A minibinder against a Pseudomonas OmpR/PhoB-type domain protein

The target, an OmpR/PhoB-type domain-containing protein from Pseudomonas: MNSAIDHSPSESFMFDRWRLQSDGTLMHAGRVVHVPPKELCVLRLLLGSAGLVVSKDQLLGAVWPGTDAAEESLTRCIYVLRKLLKEDRDFITTVYGQGYRFDCAVVGPAVRTELSNSI

The starting binder, 66 residues long: MEEEVRKFLEEFLKKNPDISKAELIEAMYFYMDENGYSEELDKNMDKMEKMAREVWEEFKKKLALQ

Co-folded model of the target and the binder:
């Protein structure tokens, strides 16, 4: 049974001095930073589960649905995201053998989706 | 630079023998960024990734023989 909140597909997130708007626009210090489509999907998933490890399989399945996407495709997306974050690239932490974690406090409406699975 | 990166990758694999090829490539990205090789990586991405895969395959072959 899903909560009524889980139906919001596009959300805004704020972390440190960054803002990811619901339309996919990334803002930092009043400047727009363009995020390509696959990288945007990865970023949204990490922000939505900030502080928790998101597995490689979850990311691959969500971002490349219906394909046998190679793990290297995800690795390249993470590389691009880290370059876009520049000095804040360590907000994305690699958990070797498992996946990735977003290590910055994030403010957004759907940050903790695991709570919706509890009865 | 290339030889320096190769030696780093070999050492990293010894410490983390169960990582995937993709994870070794990611470790290479971090190492090259920390050591001021980011432009060289961006210009030579395919070559450096190929080297990392070769190091990984050589390591796994040696491990299987032990």
């Amino acid at each position: 049974m899903n909560s009524a909140i889980d139906h919001s597909p596009s959300e805004s997130f704020m972390f440190d001095r960054w803002r990811l708007q619901s339309d996919g626009t990334l803002m930092h210090a009043g400047r727009v930073v363009h995020v390509p489509p696959k990288e945007l999907c990865v970023l949204r998933l990490l922000l939505g589960s900030a502080g928790l490890v998101v597995s490689k399989d979850q990311l691959l399945g969500a971002v490349w649905p219906g394909t046998d996407a190679a793990e290297e495709s995800l690795t390249r997306c993470i590389y691009v995201l880290r370059k876009l974050l520049k000095e804040d690239r360590d907000f994305i932490t690699t958990v070797y053998g498992q996946g990735y974690r977003f290590d910055c406090a994030v403010v957004g409406p759907a940050v903790r989706t695991e709570l919706s699975n509890s009865i | 630079m290339e030889e320096e990166v190769r030696k780093f990758l070999e050492e990293f694999l010894k410490k983390n023998p169960d990582i995937s090829k993709a994870e070794l490539i990611e470790a290479m990205y971090f190492y090259m960024d920390e050591n001021g090789y980011s432009e060289e990586l961006d210009k030579n991405m395919d070559k450096m990734e190929k080297m990392a895969r070769e190091v990984w395959e050589e390591f796994k072959k040696k491990l299987a023989l032990q």

The site on the target combines a helical surface bearing E71, E72, T75, R76, Y79, R82 and K83 with a strand-and-loop region running from T94 to Y100. Target K56 and R89 also take part. The binder approaches mainly through its second and third helices. All structures here are generated by a model, and the effects on binding are predicted from them rather than measured. Each mutant is made from, and compared with, the best design so far.

1. S20N, in the binder loop before helix 2, is computed to be neutral. Serine hydrogen-bonds to target E71, and asparagine does the same. Either small polar side chain can apparently serve this carboxylate, and S20 stays.

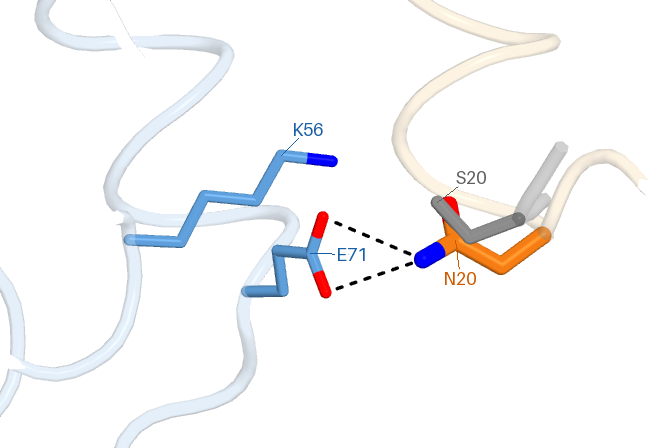
S20N near target K56 and E71, with the old side chain in gray, the new one in orange and target residues in blue. In every panel, a dashed line is a polar contact in that particular model; only those that persist from model to model count as bonds in the text.

2. A27P, in binder helix 2, is computed to be unfavorable. The alanine only grazes target Y96, yet the mutant cannot be placed on the target with confidence. Proline lacks the backbone NH that a helix needs, so it probably disturbs the helix carrying much of the interface.

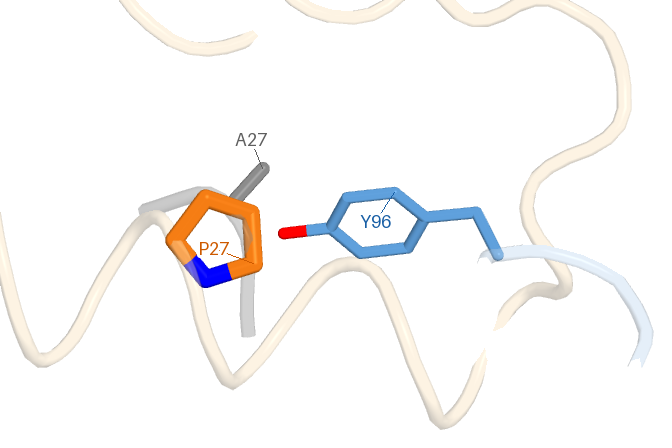
A27P beside target Y96.

3. The pair D33P and E49R leaves the computed outcome about the same. In binder helix 2, position 33 gives up its salt bridge to target R89. In helix 3, position 49 exchanges a salt bridge to target R76 for a like charge nearby. Both changes look costly, and the contacts do not explain the tolerance; perhaps these ion pairs contribute little. Neither replacement is kept.

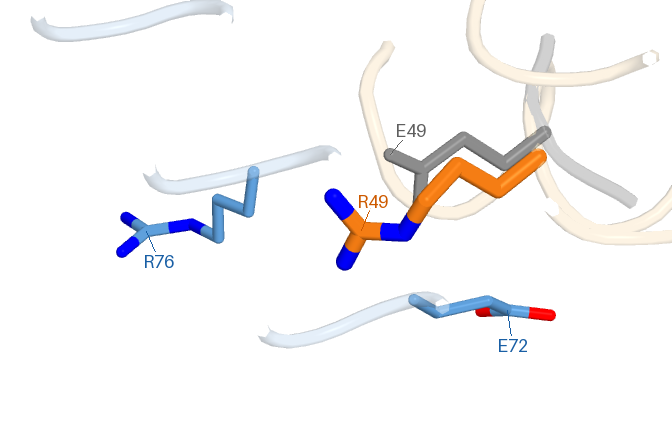
E49R with target E72 and R76.

4. Together, S20T in the loop and E26D in helix 2 are computed to be favorable, and both are carried forward. Binder T20 keeps the hydrogen bond to target E71 and adds packing against it. The shorter D26 retains the salt bridge to target R82 and the hydrogen bond to T94, lets go of T75 and Y100, and gains a hydrogen bond to Y96. The backbone of binder A22 now hydrogen-bonds to target T75, and binder D33 packs against target R89. A shorter acid may let the helix settle more snugly, though this mutant does not separate the two replacements.

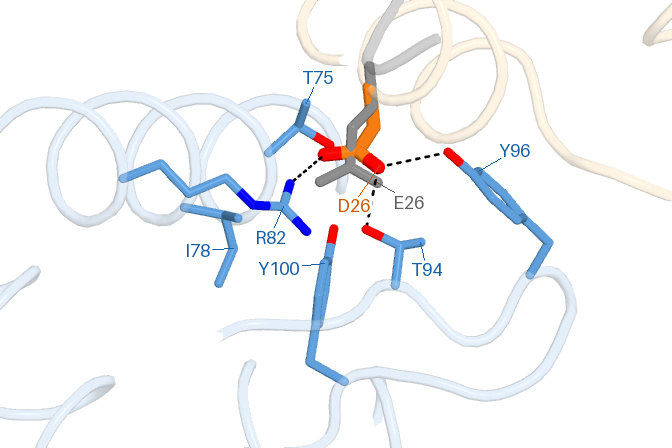
E26D among target T75, I78, R82, T94, Y96 and Y100.

5. A22N with D26W, both in helix 2, is computed to be strongly unfavorable. Binder A22 had rested against target E71 and E72, while D26 engaged R82, T94 and Y96. No reliable binding geometry emerges for the mutant. Tryptophan puts a large neutral ring where a small acid paired with arginine, and asparagine may crowd the close approach at 22; either could be responsible.

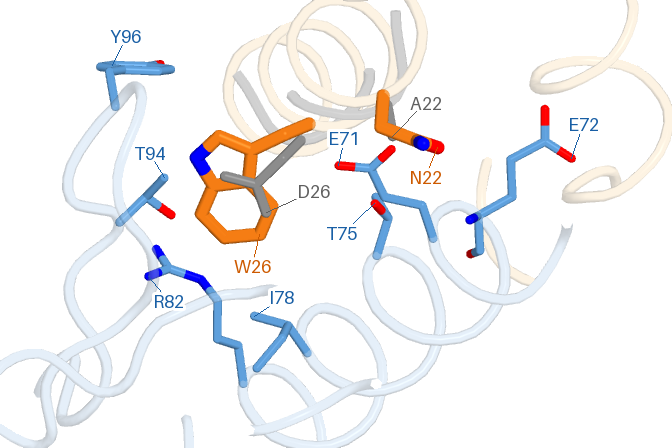
D26W and A22N with target E71, E72, T75, R82, T94 and Y96.

6. Combining A22Y and A27L in helix 2 also gives a strongly unfavorable computed result. Binder Y22 still lies against target E71 and E72, but the backbone hydrogen bond to T75 disappears, and binder T20 loses its hold on E71. L27 only brushes target Y96, against which the alanine had packed. The added bulk plausibly pushes this part of the binder away.

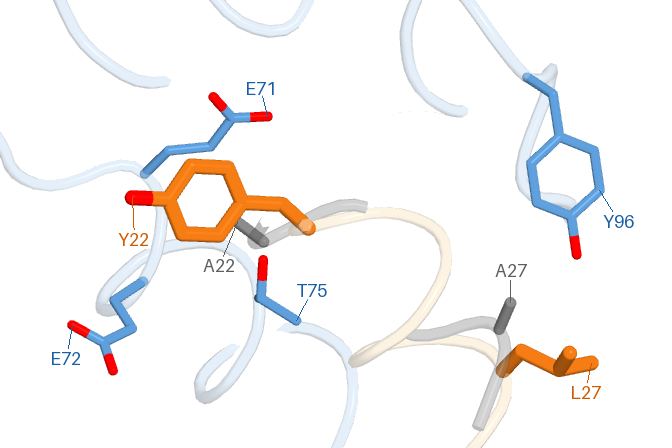
A22Y and A27L with target E71, E72, T75 and Y96.

7. F12V in helix 1 and E23Y in helix 2 are jointly computed to be very unfavorable. Binder F12 and E23 both packed against target Y96, and E23 also formed a salt bridge to K56 and a hydrogen bond to the G97 backbone. The mutant's placement is uncertain. Valine has less reach than phenylalanine and tyrosine has no charge to offer K56, so both may weaken the grip on the target loop.

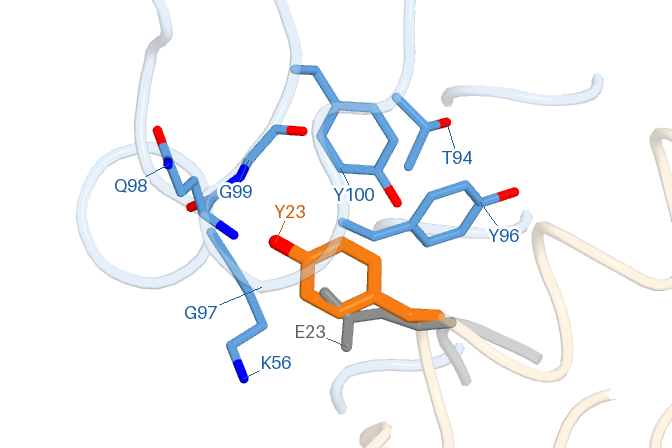
E23Y with target K56, T94, Y96, G97 and Y100.

8. The computed effect of E23R with A27L, both in helix 2, is strongly unfavorable. Again no dependable complex is modelled. Arginine could in principle pair with target E71, which lies close to binder E23, but it also brings a positive charge toward target K56, the glutamate's partner. Leucine may separately crowd target Y96, so the charge reversal cannot be singled out.

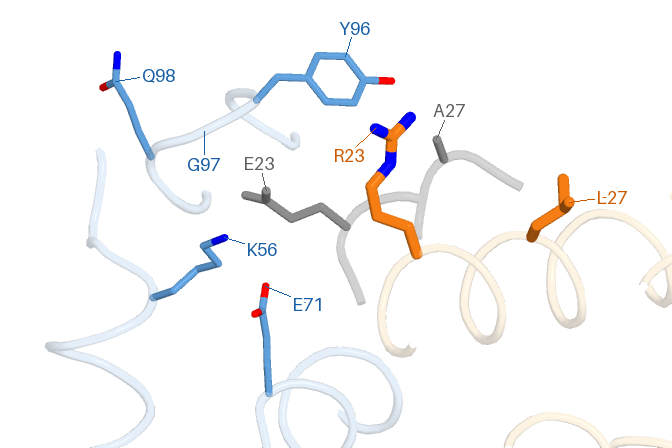
E23R and A27L with target K56, E71, Y96, G97 and Q98.

9. F30L, in helix 2, is computed to be strongly favorable and joins the best design so far. Leucine packs against target R82 just as phenylalanine did, and binder D26 even loses its hydrogen bond to target Y96. These contacts do not account for the gain. One possibility is that a smaller aliphatic side chain fits better along the arginine than a rigid ring does.

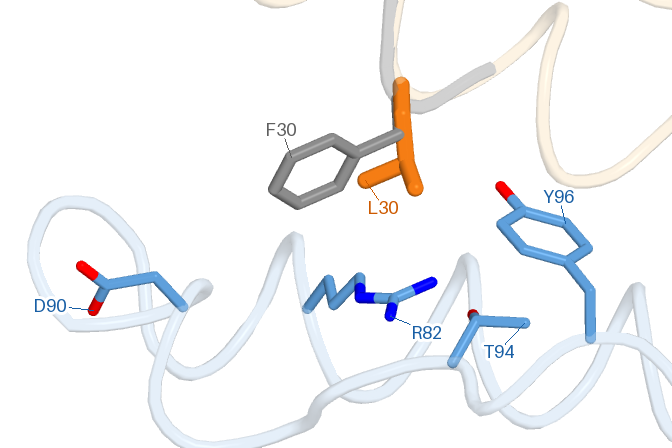
F30L with target R82, D90, T94 and Y96.

10. With E11V in helix 1 and S38E in helix 3, the computed change is negligible. Binder position 11 makes no lasting contact with the target in either form. S38 had only skimmed target Y79, whereas E38 forms a salt bridge with target K83. The new ion pair brings no evident net benefit, perhaps because water competes for both charges, and the mutant is set aside.

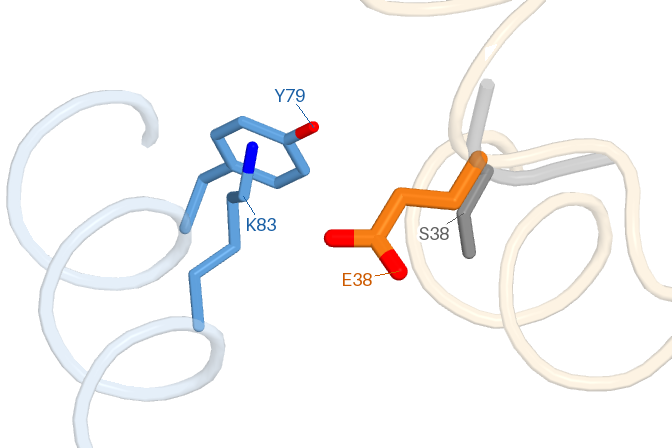
S38E with target Y79 and K83.

11. E10Q in helix 1 and I19V in the following loop are computed to be neutral as a pair. Binder position 10 stays clear of the target, and valine at 19 lies against target Y96 as isoleucine did. That contact seems to tolerate the loss of a methyl group. The best design so far is unchanged.

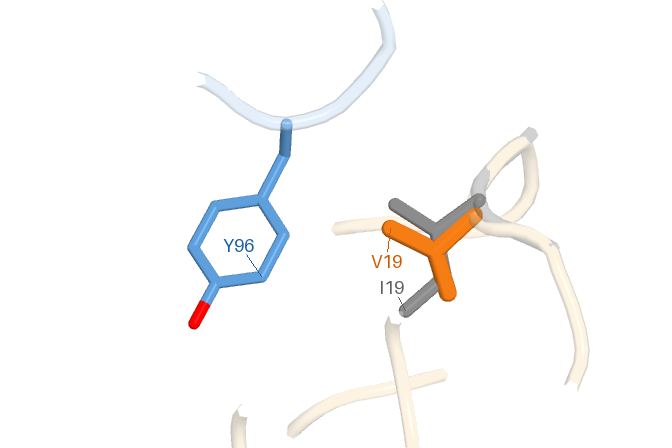
I19V beside target Y96.

12. D33M in helix 2, made with S38E in helix 3, is computed to be favorable, and both are retained. Binder D33 had engaged only target R89. Methionine gives up that salt bridge but packs against Y79, R82, K83 and R89, while binder E38 packs against K83. A flexible nonpolar chain suits an aromatic ring and the hydrocarbon stems of basic residues. Since S38E brought no gain in mutant 10, M33 is the likelier contributor, although it is not tested alone.

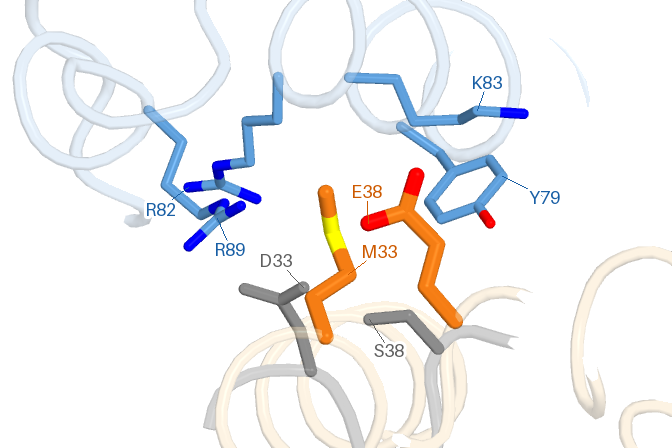
D33M and S38E with target Y79, R82, K83 and R89.

13. For E38Y with M45W, both in helix 3, the computed outcome is strongly unfavorable. Binder Y38 leaves target K83 and only just reaches Y79. W45 packs against target R76 and Y79 as methionine did, but other contacts vanish: binder I25 with target T75, M33 with R89, and the salt bridge from D46 to R76. Such scattered losses suggest that the larger rings shift the binder on the surface.

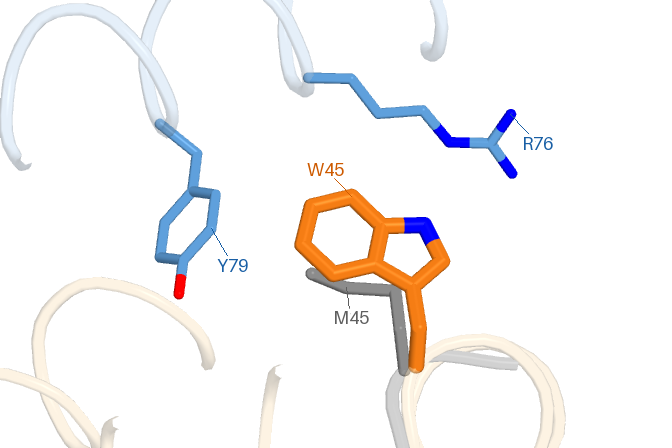
M45W with target R76 and Y79.

14. A27I and Y29V, in helix 2, are together computed to be very unfavorable. Binder A27 was in light contact with target Y96, and Y29 lay across T75, R76 and Y79. The mutant yields no trustworthy arrangement. Valine is unlikely to cover the tyrosine's footprint, isoleucine adds bulk at 27, and both are branched near the backbone, which suits a helix less well.

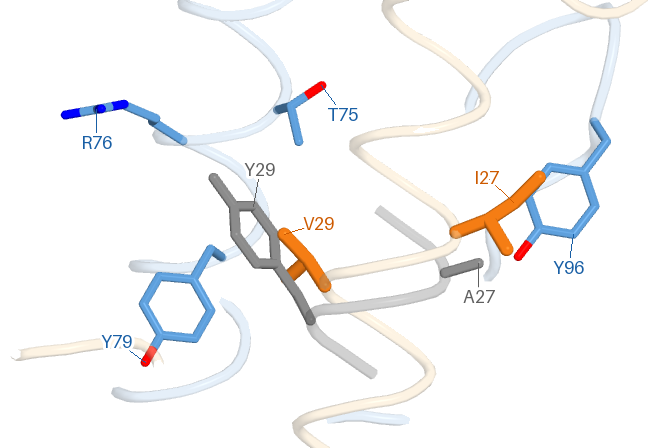
Y29V and A27I with target T75, R76, Y79 and Y96.

15. Reverting the loop position with T20S is computed to be neutral, so T20 remains. Serine keeps the hydrogen bond to target E71 and loses only the packing. The threonine methyl thus appears dispensable here, which points to E26D as the more probable source of the gain in mutant 4.

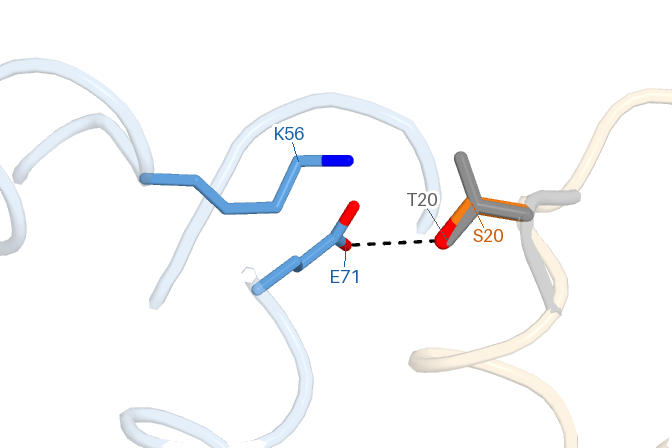
T20S near target K56 and E71.

16. The helix 2 pair E23I and D26I is computed to be strongly unfavorable, and the model cannot settle on a binding position. Isoleucine can supply neither the salt bridges to target K56 and R82 nor the side-chain hydrogen bonds to T94 and the G97 backbone. This polar patch probably needs polar partners, though the share of each replacement is unknown.

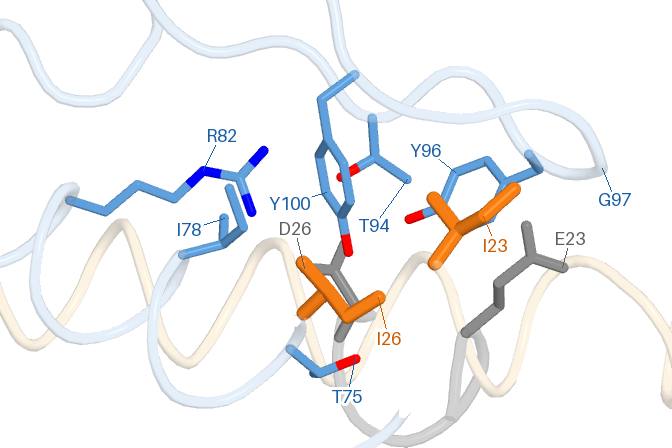
E23I and D26I laid onto the earlier design's pose, with target T75, R82, T94, Y96, G97 and Y100.

17. D26Q in helix 2 and M45E in helix 3 give a very unfavorable computed result. Binder Q26 packs against target T75, I78, T94 and Y100 and hydrogen-bonds to R82 and Y100, but the salt bridge to R82 is gone. E45 largely withdraws from target R76 and Y79, and binder D46 loses its salt bridge to R76. The wider contacts at 26 seemingly cannot offset the lost charge pairing, the lost methionine packing, or both.

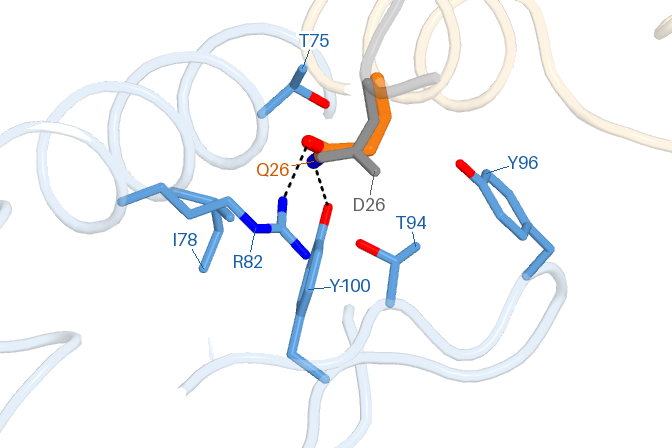
D26Q among target T75, I78, R82, T94, Y96 and Y100.

18. I19V in the loop with L41G in helix 3 is computed to be unfavorable. Binder V19 still meets target Y96, but glycine removes the leucine's packing against target Y79. Binder D42 now packs against that ring, while binder R53 comes near the like charge of target R76. Because I19V was tolerated in mutant 11, the likelier cause is glycine, which both uncovers Y79 and tends to loosen a helix.

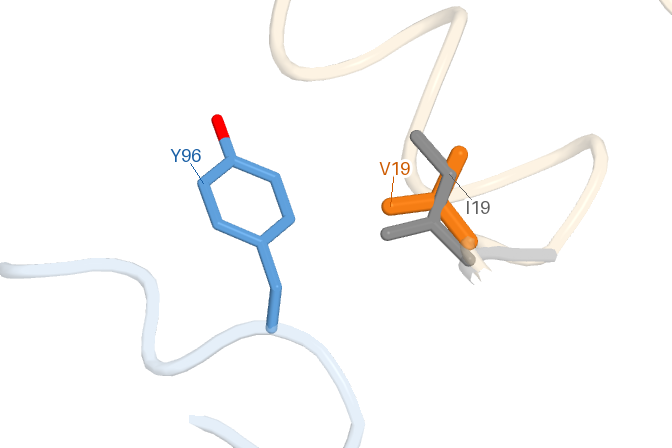
I19V beside target Y96.

The best design overall is mutant 12, which carries S20T, E26D, F30L, D33M and S38E. It is computed to be far more favorable than the start, and its interface is predicted with confidence.

Its sequence: MEEEVRKFLEEFLKKNPDITKAELIDAMYLYMMENGYEEELDKNMDKMEKMAREVWEEFKKKLALQ

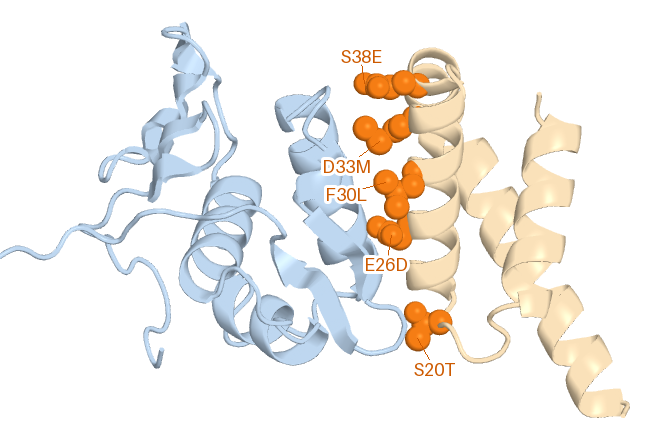
The final complex, with the target in pale blue, the binder in pale orange and the side chains that differ from the start as orange spheres.

The predictions favor a binder that meets the target's polar patch with acids: glutamate at binder 23 for target K56 and the G97 backbone, and aspartate at 26 for target R82 and T94. Along the target helix they favor nonpolar packing, with binder L30 against R82, M33 among Y79, R82, K83 and R89, and Y29, L41 and M45 around Y79. F30L is the one gain isolated to a single replacement. Target Y96 is met by binder F12 and by isoleucine or valine at 19, while serine, threonine or asparagine at 20 can serve target E71. The ion pairs at binder 33, 38 and 49 appear to matter less.

The predictions disfavor proline at 27 and, on the evidence of paired replacements, larger side chains in place of A22 and A27, loss of the acids at 23 and 26, a bulky ring or an acid at 45, and trimming of F12, Y29 or L41.